# Antibody variants against a bacterial helix-turn-helix regulator

The target is a bacterial helix-turn-helix transcriptional regulator: MAKIKASSHEKNFDESEHNAQGRDMANCPVTTAINVIGGKWKVIILYQLRGQTLRFGELKRVIPKITQKMLTQQLRELEKDKLVKRVVYAEVPPKVEYTSTELAEKLNPALDLLCAWGSEYEKAHQSE

The starting antibody Fv, numbered sequentially along each chain, is: VH: QITLKESGPTLVKPTQTLTLTCTVSGFSLTDDSVHWIRQPPGKALEWLGVIYEDDDKDYNAAFMSRLTITKDNSKNQVVLTMNNMDPVDTATYYCARASGPTGTLFYWGQGTLVTVSS VL: DIQMTQSPSSLSASVGDRVTITCKASQDISHRLAWYQQKPGKAPKLLIYDATIRFTGVPDRFSGSGYGTDFTFTISSLQPEDIATYFCQQGESDRLTFGQGTKLEIK

A model of the two together, with the target as the first chain:
């Protein structure tokens, strides 16, 4: 099944027509990043693959509440976007492993900052 | 060892409801999906539907009005129910387990032939 | 749904011949194509998955190639026990679809 990579919202509408300084929000690199890794699961999957190789079943076990259908779909999209590599070992049953690509590893500092921010957010809400 | 086995009636009259049971062993229905496929004699395989580990389902649009797939995780059983059977529904019915990463049917039941005739 | 077009529908060849069967997908399915062998009265048997990978126990005369929409299955040297019908199957969508099949006969 092919997936349309539309930014679901105002994704690739051309904001260059609205920015007098020549900045183009439709072509802004942050827009590209959101179009590629946006959604509930892709950032979480990429975080779990930091510094390690995981099998499909291991990924499902370490990501609470993801379904087989959703994990399959997300991994196929990440593979097509060249953010994960898929390696198949001919065993019985076959072993399929996933690892981050060199391109995806460049996100690791951003993932660290998101984790740190998440901790600050939780701390700010402790007294509620 | 992973196995799947279809069971149920081999002869059904037109308009009756078919119920087939797929009994699985070697894996848990809470962990994996099961597909139903049929093959009319001498014809191509037709995918009927899938039931996922979380009870979500997808059906072939051509059959969805009369097809139901359910399961009982504690009994290791997946059940196919097809209403209003017709002689054109005569086929061998298979249950199978797919690998999510490859979308490939690695494990098939032996199949059961269901004949629909007066 | 993704349609699979398989050709030829039947094929007759001699022992030792190289046999080639093709499948074309109606849209890009990357590597997610499987090839099955089916003998009369039996369930399909997996031969090739992920377009190119032989399943365990499958003889090396069976091979697959392709990516995207165009796929090829080859038997390098046909044997008498290879009389069967062969099917391709796409696994890109969980709504699985199959080729129409190729009936292979020995002259």
């Amino acid at each position: 099944m092919a997936k349309i990579k539309a930014s679901s919202h105002e994704k690739n509408f051309d904001e260059s027509e609205h920015n007098a300084q020549g900045r183009d929000m439709a072509n802004c690199p942050v827009t590209t990043a959101i179009n590629v890794i946006g959604g509930k699961w892709k950032v979480i999957i990429l975080y779990q693959l930091r510094g390690q190789t995981l099998r499909f079943g291991e990924l499902k076990r370490v990501i609470p509440k993801i379904t087989q259908k959703m994990l399959t779909q997300q991994l196929r999209e990440l593979e097509k976007d060249k953010l994960v590599k898929r390696v198949v070992y001919a065993e019985v049953p076959p072993k399929v492993e996933y690892t981050s690509t060199e391109l995806a590893e460049k996100l690791n500092p951003a993932l660290d900052l998101l984790c740190a921010w998440g901790s600050e957010y939780e701390k700010a809400h402790q007294s509620e | 060892q992973i196995t799947l086995k279809e069971s149920g009636p081999t002869l059904v009259k037109p308009t009756q409801t078919l119920t087939l049971t797929c009994t699985v062993s070697g894996f848990s229905l809470t962990d994996d999906s099961v597909h139903w496929i049929r093959q009319p004699p001498g014809k191509a395989l037709e995918w009927l539907g899938v039931i996922y580990e979380d009870d979500d389902k997808d059906y072939n649009a051509a059959f969805m009005s009369r097809l139901t797939i359910t399961k009982d995780n504690s009994k290791n059983q997946v059940v196919l129910t097809m209403n209003n059977m017709d002689p054109v529904d005569t086929a061998t019915y298979y249950c199978a387990r797919a690998s999510g990463p490859t979308g490939t049917l690695f494990y098939w039941g032996q199949g059961t032939l269901v004949t629909v005739s007066s | 749904d993704i349609q699979m077009t398989q050709s030829p529908s039947s094929l007759s060849a001699s022992v030792g011949d190289r046999v080639t069967i093709t499948c074309k997908a109606s849209q890009d399915i990357s590597h997610r194509l499987a090839w099955y062998q089916q003998k009369p009265g039996k369930a399909p048997k997996l031969l090739i998955y992920d377009a190119t990978i032989r399943f365990t126990g499958v003889p090396d005369r069976f091979s697959g190639s392709g990516y995207g929409t165009d796929f090829t299955f080859t038997i390098s040297s046909l044997q008498p026990e290879d009389i069967a019908t062969y099917f391709c199957q796409q696994g890109e969508s969980d709504r699985l679809t199959f080729g129409q099949g190729t009936k292979l006969e020995i002259k």

All structures and outcomes here are computed predictions, and none comes from an experiment.

## The heavy-chain CDR3 loop and its neighbours

The first variant carries heavy-chain Gly100→Leu in CDR3, where the glycine backbone hydrogen-bonds to target Arg76. It is predicted to associate more readily than the starting design and becomes the incumbent, the design that subsequent mutations build on. Leucine rests against target Gln68, and heavy-chain Tyr107 and light-chain Phe55 now meet target Val92, although heavy-chain Glu53 loses its salt bridge to target Lys60. A nonpolar side chain probably covers surface that glycine leaves open.

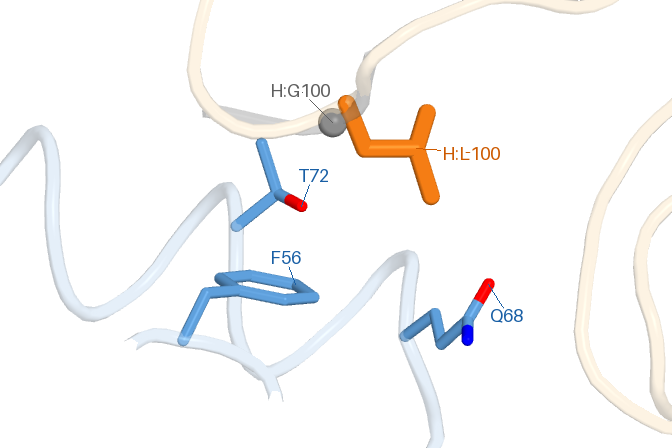
Heavy-chain Gly100→Leu, with the old residue in gray, the new one in orange and target Phe56, Gln68 and Thr72 in blue. These views use one predicted model apiece and draw its polar contacts as dashes; only those that persist from model to model count as bonds in the text.

Heavy-chain Leu100→Asp replaces that leucine on target Gln68 with an acid. This weakens predicted binding, so leucine stays. Aspartate reaches target Phe56, while packing on target Val92 and Ala90 is lost elsewhere. The two side chains are similar in size, which suggests that the cost lies in partly burying a charge beside an aromatic ring.

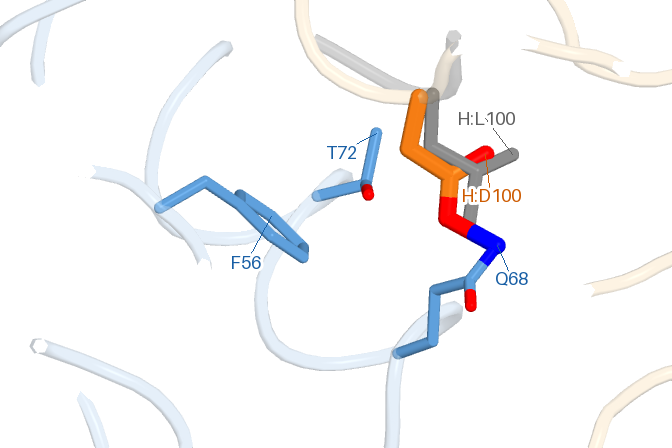
Heavy-chain Leu100→Asp beside target Phe56, Gln68 and Thr72.

Heavy-chain Thr102→Ser removes a methyl group from a CDR3 residue that only grazes target Arg86, Pro94 and Val96. The mutation is expected to strongly disfavor complex formation and is dropped. Serine brushes target Arg76 and Arg86, and neighbouring heavy-chain Pro101 loses its backbone hydrogen bond to that Arg86. With so little direct contact, threonine may matter because its branched side chain holds the loop in shape.

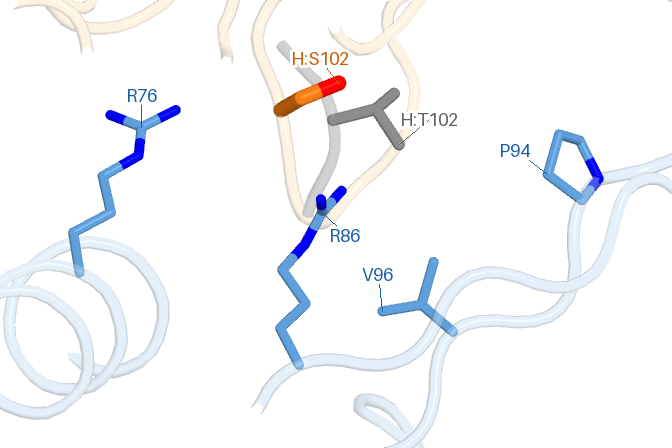
Heavy-chain Thr102→Ser with target Arg76, Arg86, Pro94 and Val96.

Heavy-chain Leu100→Asp/Pro101→Ala changes the leucine on target Gln68 and the proline, which lies against target Phe56 and Val96 and hydrogen-bonds through its backbone to Arg86. Relative to the incumbent, the pair makes a poorer predicted binder and is set aside. Aspartate again meets target Phe56, but alanine merely skims target Tyr98. Since the aspartate is unfavorable alone, alanine's share is unclear.

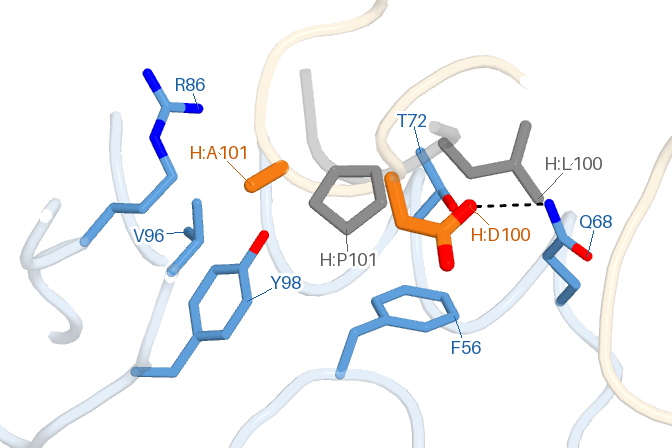
Heavy-chain Leu100→Asp/Pro101→Ala among target Phe56, Gln68, Thr72, Arg86, Val96 and Tyr98.

Heavy-chain Leu100→Gln/light-chain Asp50→Leu alters the same leucine and a CDR2 aspartate that forms a salt bridge with target Arg86. Of the two designs, the incumbent is by far the better predicted binder, and it stays. The variant cannot be placed reliably on the target, so there are no new contacts to interpret. Depriving the arginine of its acidic partner is a plausible cause, though glutamine could also contribute.

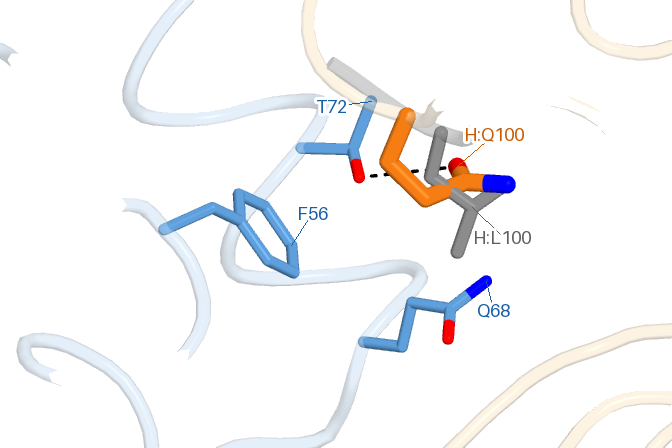
Heavy-chain Leu100→Gln with target Phe56, Gln68 and Thr72.

Heavy-chain Asp32→Glu/Tyr107→Trp enlarges a CDR1 acid at the fringe of target Gln68 and a CDR3 aromatic resting on target Val92. This variant is predicted to associate more readily than the incumbent, and both mutations are carried forward. Glutamate remains peripheral, tryptophan lies against target Pro93, and heavy-chain Leu100 gains contact with target Phe56. Aromatic rings stack well on proline, which may explain the gain, but neither mutation is tested alone.

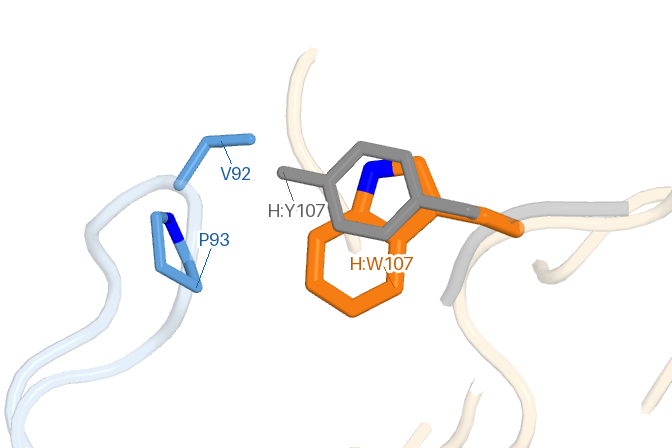
Heavy-chain Tyr107→Trp near target Val92 and Pro93.

## The loops around target Arg76

Light-chain Ser93→Thr adds a methyl group to a CDR3 residue in marginal contact with target Arg76. It leaves predicted binding essentially unchanged, and serine is retained. Threonine makes the same faint contact, so the methyl apparently finds little to do.

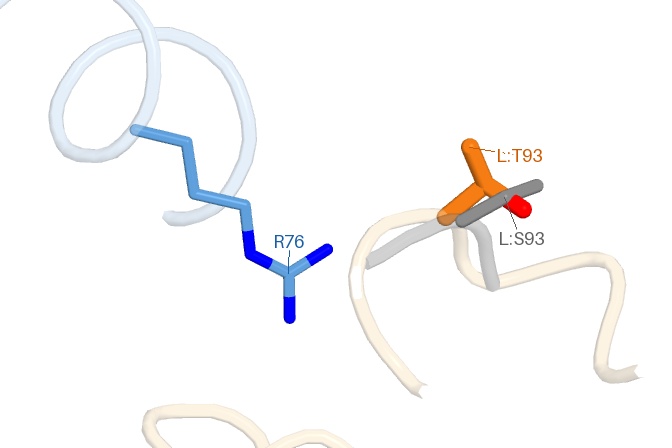
Light-chain Ser93→Thr next to target Arg76.

Next comes heavy-chain Leu100→Phe/light-chain Arg32→His. The leucine now touches target Phe56 and Gln68, with a backbone hydrogen bond to Arg76. The CDR1 arginine pairs with target Glu79 and lies against target Arg76, close to the like charges of that residue and Arg86. The combination likely disfavors complex formation in the prediction and is not kept. Phenylalanine retains only the target Gln68 contact, while histidine packs against and hydrogen-bonds to target Arg76 but gives up Glu79. Salt bridges from heavy-chain Asp56 to target Lys69 and from light-chain Asp94 to target Arg76 also disappear. These losses may outweigh any relief from repulsion.

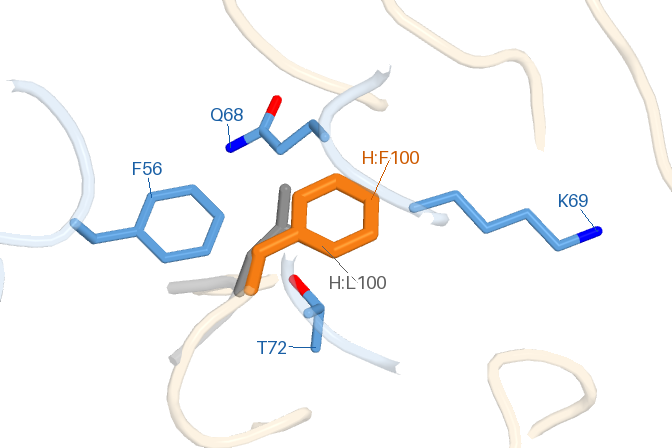
Heavy-chain Leu100→Phe among target Phe56, Gln68, Lys69 and Thr72.

Heavy-chain Leu100→Tyr/light-chain Asp94→Leu changes that leucine again, along with the CDR3 aspartate paired with target Arg76. Compared with the incumbent, the result is a poorer modelled binder, so neither mutation stays. Tyrosine preserves the contacts of the residue it replaces, and the new light-chain leucine trades the salt bridge for packing on target Lys69 and Thr72. The contacts do not clearly explain the decline.

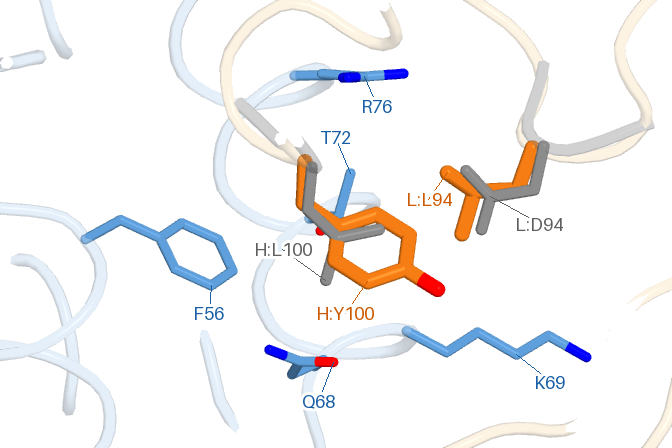
Heavy-chain Leu100→Tyr/light-chain Asp94→Leu with target Phe56, Gln68, Lys69, Thr72 and Arg76.

Light-chain His31→Tyr/Asp94→Phe replaces a CDR1 histidine hydrogen-bonded to target Arg86 and the same aspartate at target Arg76. Between incumbent and variant, the better predicted binder is the variant, which takes over with both mutations. Tyrosine hydrogen-bonds to target Glu79 and lies against Glu79 and Arg86, while phenylalanine spans target Lys69, Thr72 and Gln73 on a helix. Light-chain Tyr49 also gains contact with target Val88. Broad rings can cover the aliphatic parts of polar side chains, perhaps repaying the lost salt bridges to target Arg76 and, from heavy-chain Asp56, to target Lys69. The credit belongs to the pair.

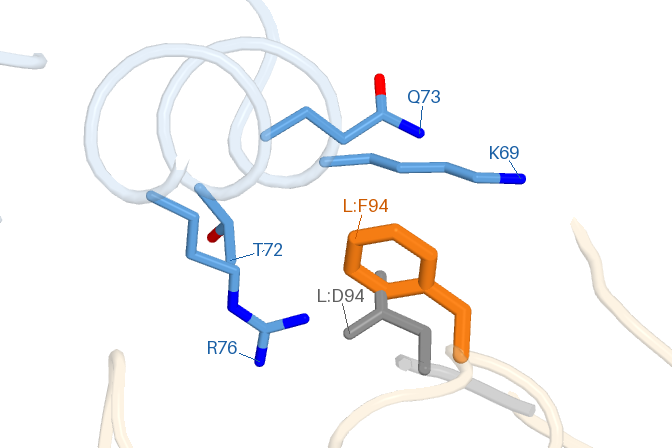
Light-chain Asp94→Phe beside target Lys69, Thr72, Gln73 and Arg76.

Light-chain Thr56→Tyr/Gly91→Glu changes a CDR2 threonine on target Val92 and a CDR3 glycine whose backbone hydrogen-bonds to target Arg76. The variant is expected to associate about as readily as the incumbent, which remains in place. Both contacts persist and glutamate adds a salt bridge to that arginine, but light-chain Phe55 leaves target Val92. The gain and the loss may cancel, or both may be small.

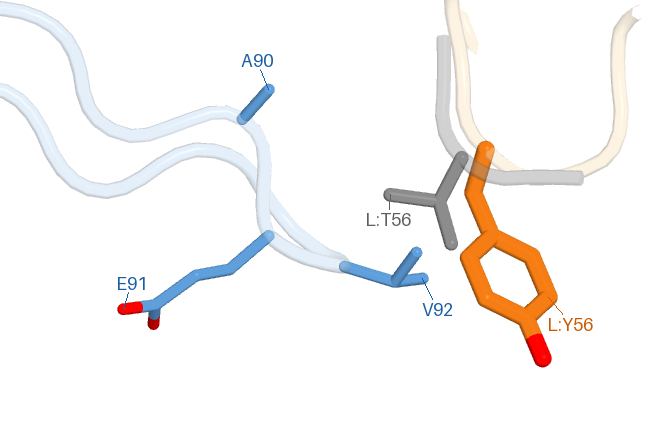
Light-chain Thr56→Tyr near target Ala90, Glu91 and Val92.

## The loops around target Gln68, Lys69 and Phe56

Heavy-chain Glu53→Asp/light-chain Phe94→Pro shortens a CDR2 acid that rests on target Gln68 and hydrogen-bonds to its backbone, and replaces the ring covering target Lys69, Thr72 and Gln73. This greatly weakens predicted binding, and the incumbent stands. Aspartate still touches and hydrogen-bonds to target Gln68, though no longer through that residue's backbone, and proline makes no consistent contact. Uncovering the helix is a likely cost, but the two effects cannot be separated.

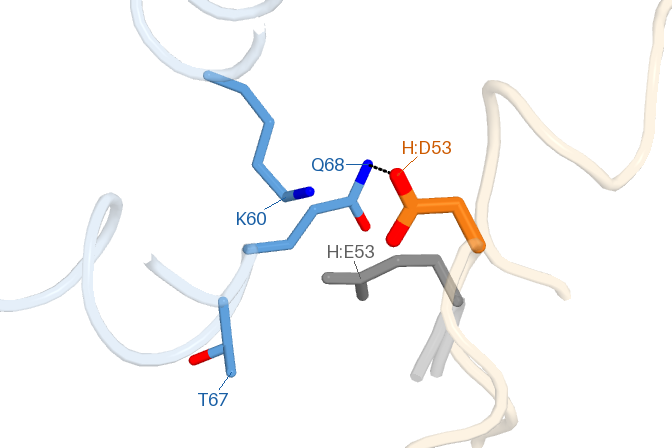
Heavy-chain Glu53→Asp with target Lys60, Thr67 and Gln68.

Heavy-chain Asp31→Glu/Tyr52→Asp involves a CDR1 residue whose backbone hydrogen-bonds to target Gln68 and a CDR2 ring lying along target Lys69. The pair is predicted to strongly disfavor complex formation and is discarded. Glutamate keeps the backbone bond, but the new aspartate hardly reaches the lysine. Heavy-chain Asp58 also loses its salt bridge to that lysine, and heavy-chain Asp54 leaves target Thr67. The ring may position the lysine, and another acid in an already acidic loop may unsettle its neighbours.

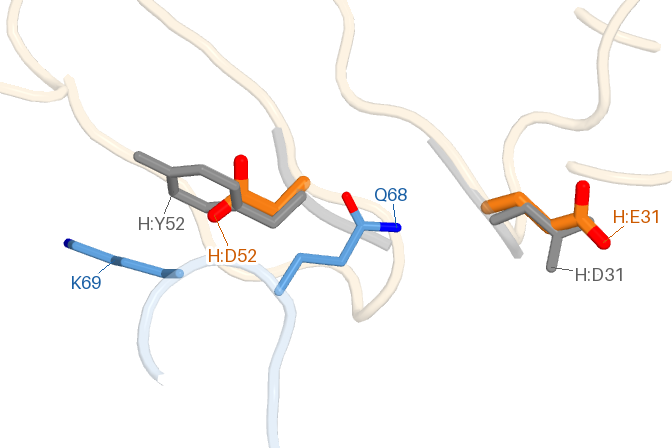
Heavy-chain Asp31→Glu/Tyr52→Asp beside target Gln68 and Lys69.

Heavy-chain Pro101→Val exchanges the CDR3 proline on target Phe56 and Val96 for a branched residue. Relative to the incumbent, this gives a roughly equivalent predicted binder, and proline is kept. Valine covers both residues and makes a backbone hydrogen bond to target Arg86. Compact nonpolar bulk therefore seems to matter more here than the proline ring itself.

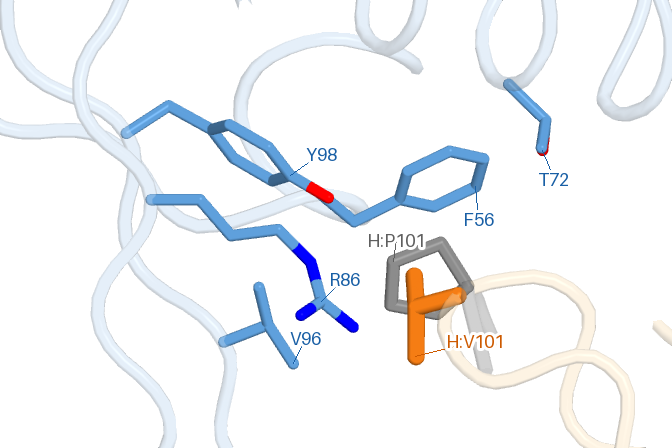
Heavy-chain Pro101→Val among target Phe56, Thr72, Arg86, Val96 and Tyr98.

Heavy-chain Glu53→Gln/light-chain Arg32→Gln neutralizes the acid on target Gln68 and the arginine that touches target Arg76 and pairs with Glu79. Of the two designs, the incumbent is predicted to bind better and is retained. The heavy-chain glutamine still touches and hydrogen-bonds to target Gln68, but the light-chain one only brushes target Arg76. Heavy-chain Asp31 and Asp54 also lose their contacts. The missing bridge to target Glu79 may contribute, despite a new one between light-chain Glu92 and target Lys80.

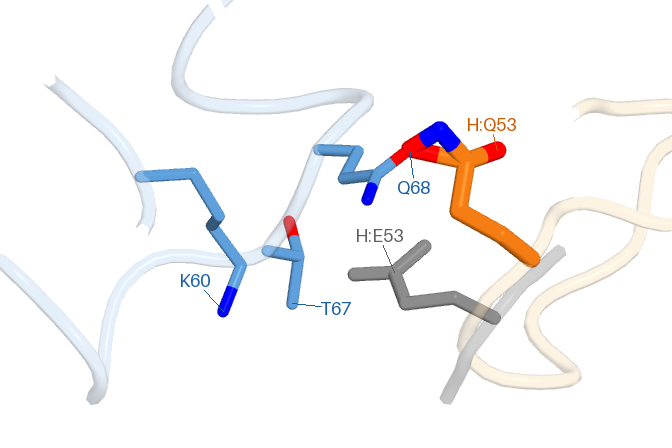
Heavy-chain Glu53→Gln with target Lys60, Thr67 and Gln68.

## The whole interface

The best design of the series carries heavy-chain Asp32→Glu/Gly100→Leu/Tyr107→Trp and light-chain His31→Tyr/Asp94→Phe. It is predicted to bind far better than the start, with a confidently modelled interface.

Its sequence is: VH: QITLKESGPTLVKPTQTLTLTCTVSGFSLTDESVHWIRQPPGKALEWLGVIYEDDDKDYNAAFMSRLTITKDNSKNQVVLTMNNMDPVDTATYYCARASLPTGTLFWWGQGTLVTVSS VL: DIQMTQSPSSLSASVGDRVTITCKASQDISYRLAWYQQKPGKAPKLLIYDATIRFTGVPDRFSGSGYGTDFTFTISSLQPEDIATYFCQQGESFRLTFGQGTKLEIK

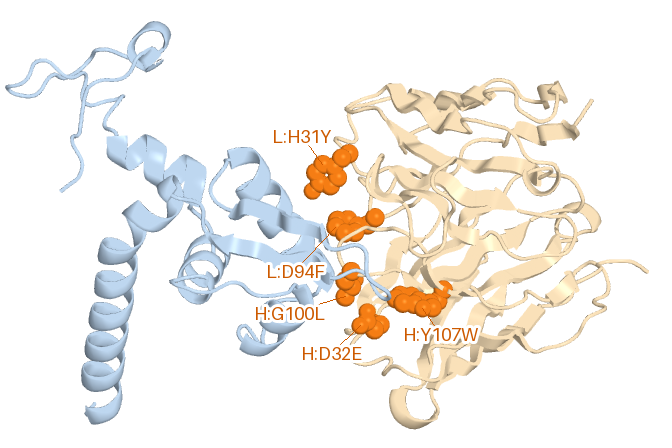
The final complex, with the target in pale blue, the binder in pale orange and side chains that differ from the start as orange spheres.

In heavy-chain CDR3, the predictions favor leucine at 100 against target Gln68, proline or valine at 101 against target Phe56 and Val96, and threonine at 102 despite its sparse contacts.

Around that loop they favor aromatic rings: heavy-chain Tyr52 on target Lys69, heavy-chain Trp107 on target Pro93, light-chain Tyr31 on target Glu79 and Arg86, and light-chain Phe94 across target Lys69, Thr72 and Gln73. They also favor keeping light-chain Arg32 and Asp50 opposite target Glu79 and Arg86, respectively, and heavy-chain Glu53 at the backbone of target Gln68. These aromatic and charged preferences rest on paired mutations, so each is less certain individually.

The predictions argue against glycine or aspartate at heavy-chain 100 and serine at heavy-chain 102. Variants with glutamine or an aromatic at heavy-chain 100 also fare worse, though always alongside a second mutation. Finally, the target's basic residues are no reason to add acids freely: variants with a new acid at light-chain 91 or heavy-chain 52 bring no predicted gain, and the favored design combines a few salt bridges with broad nonpolar and aromatic packing.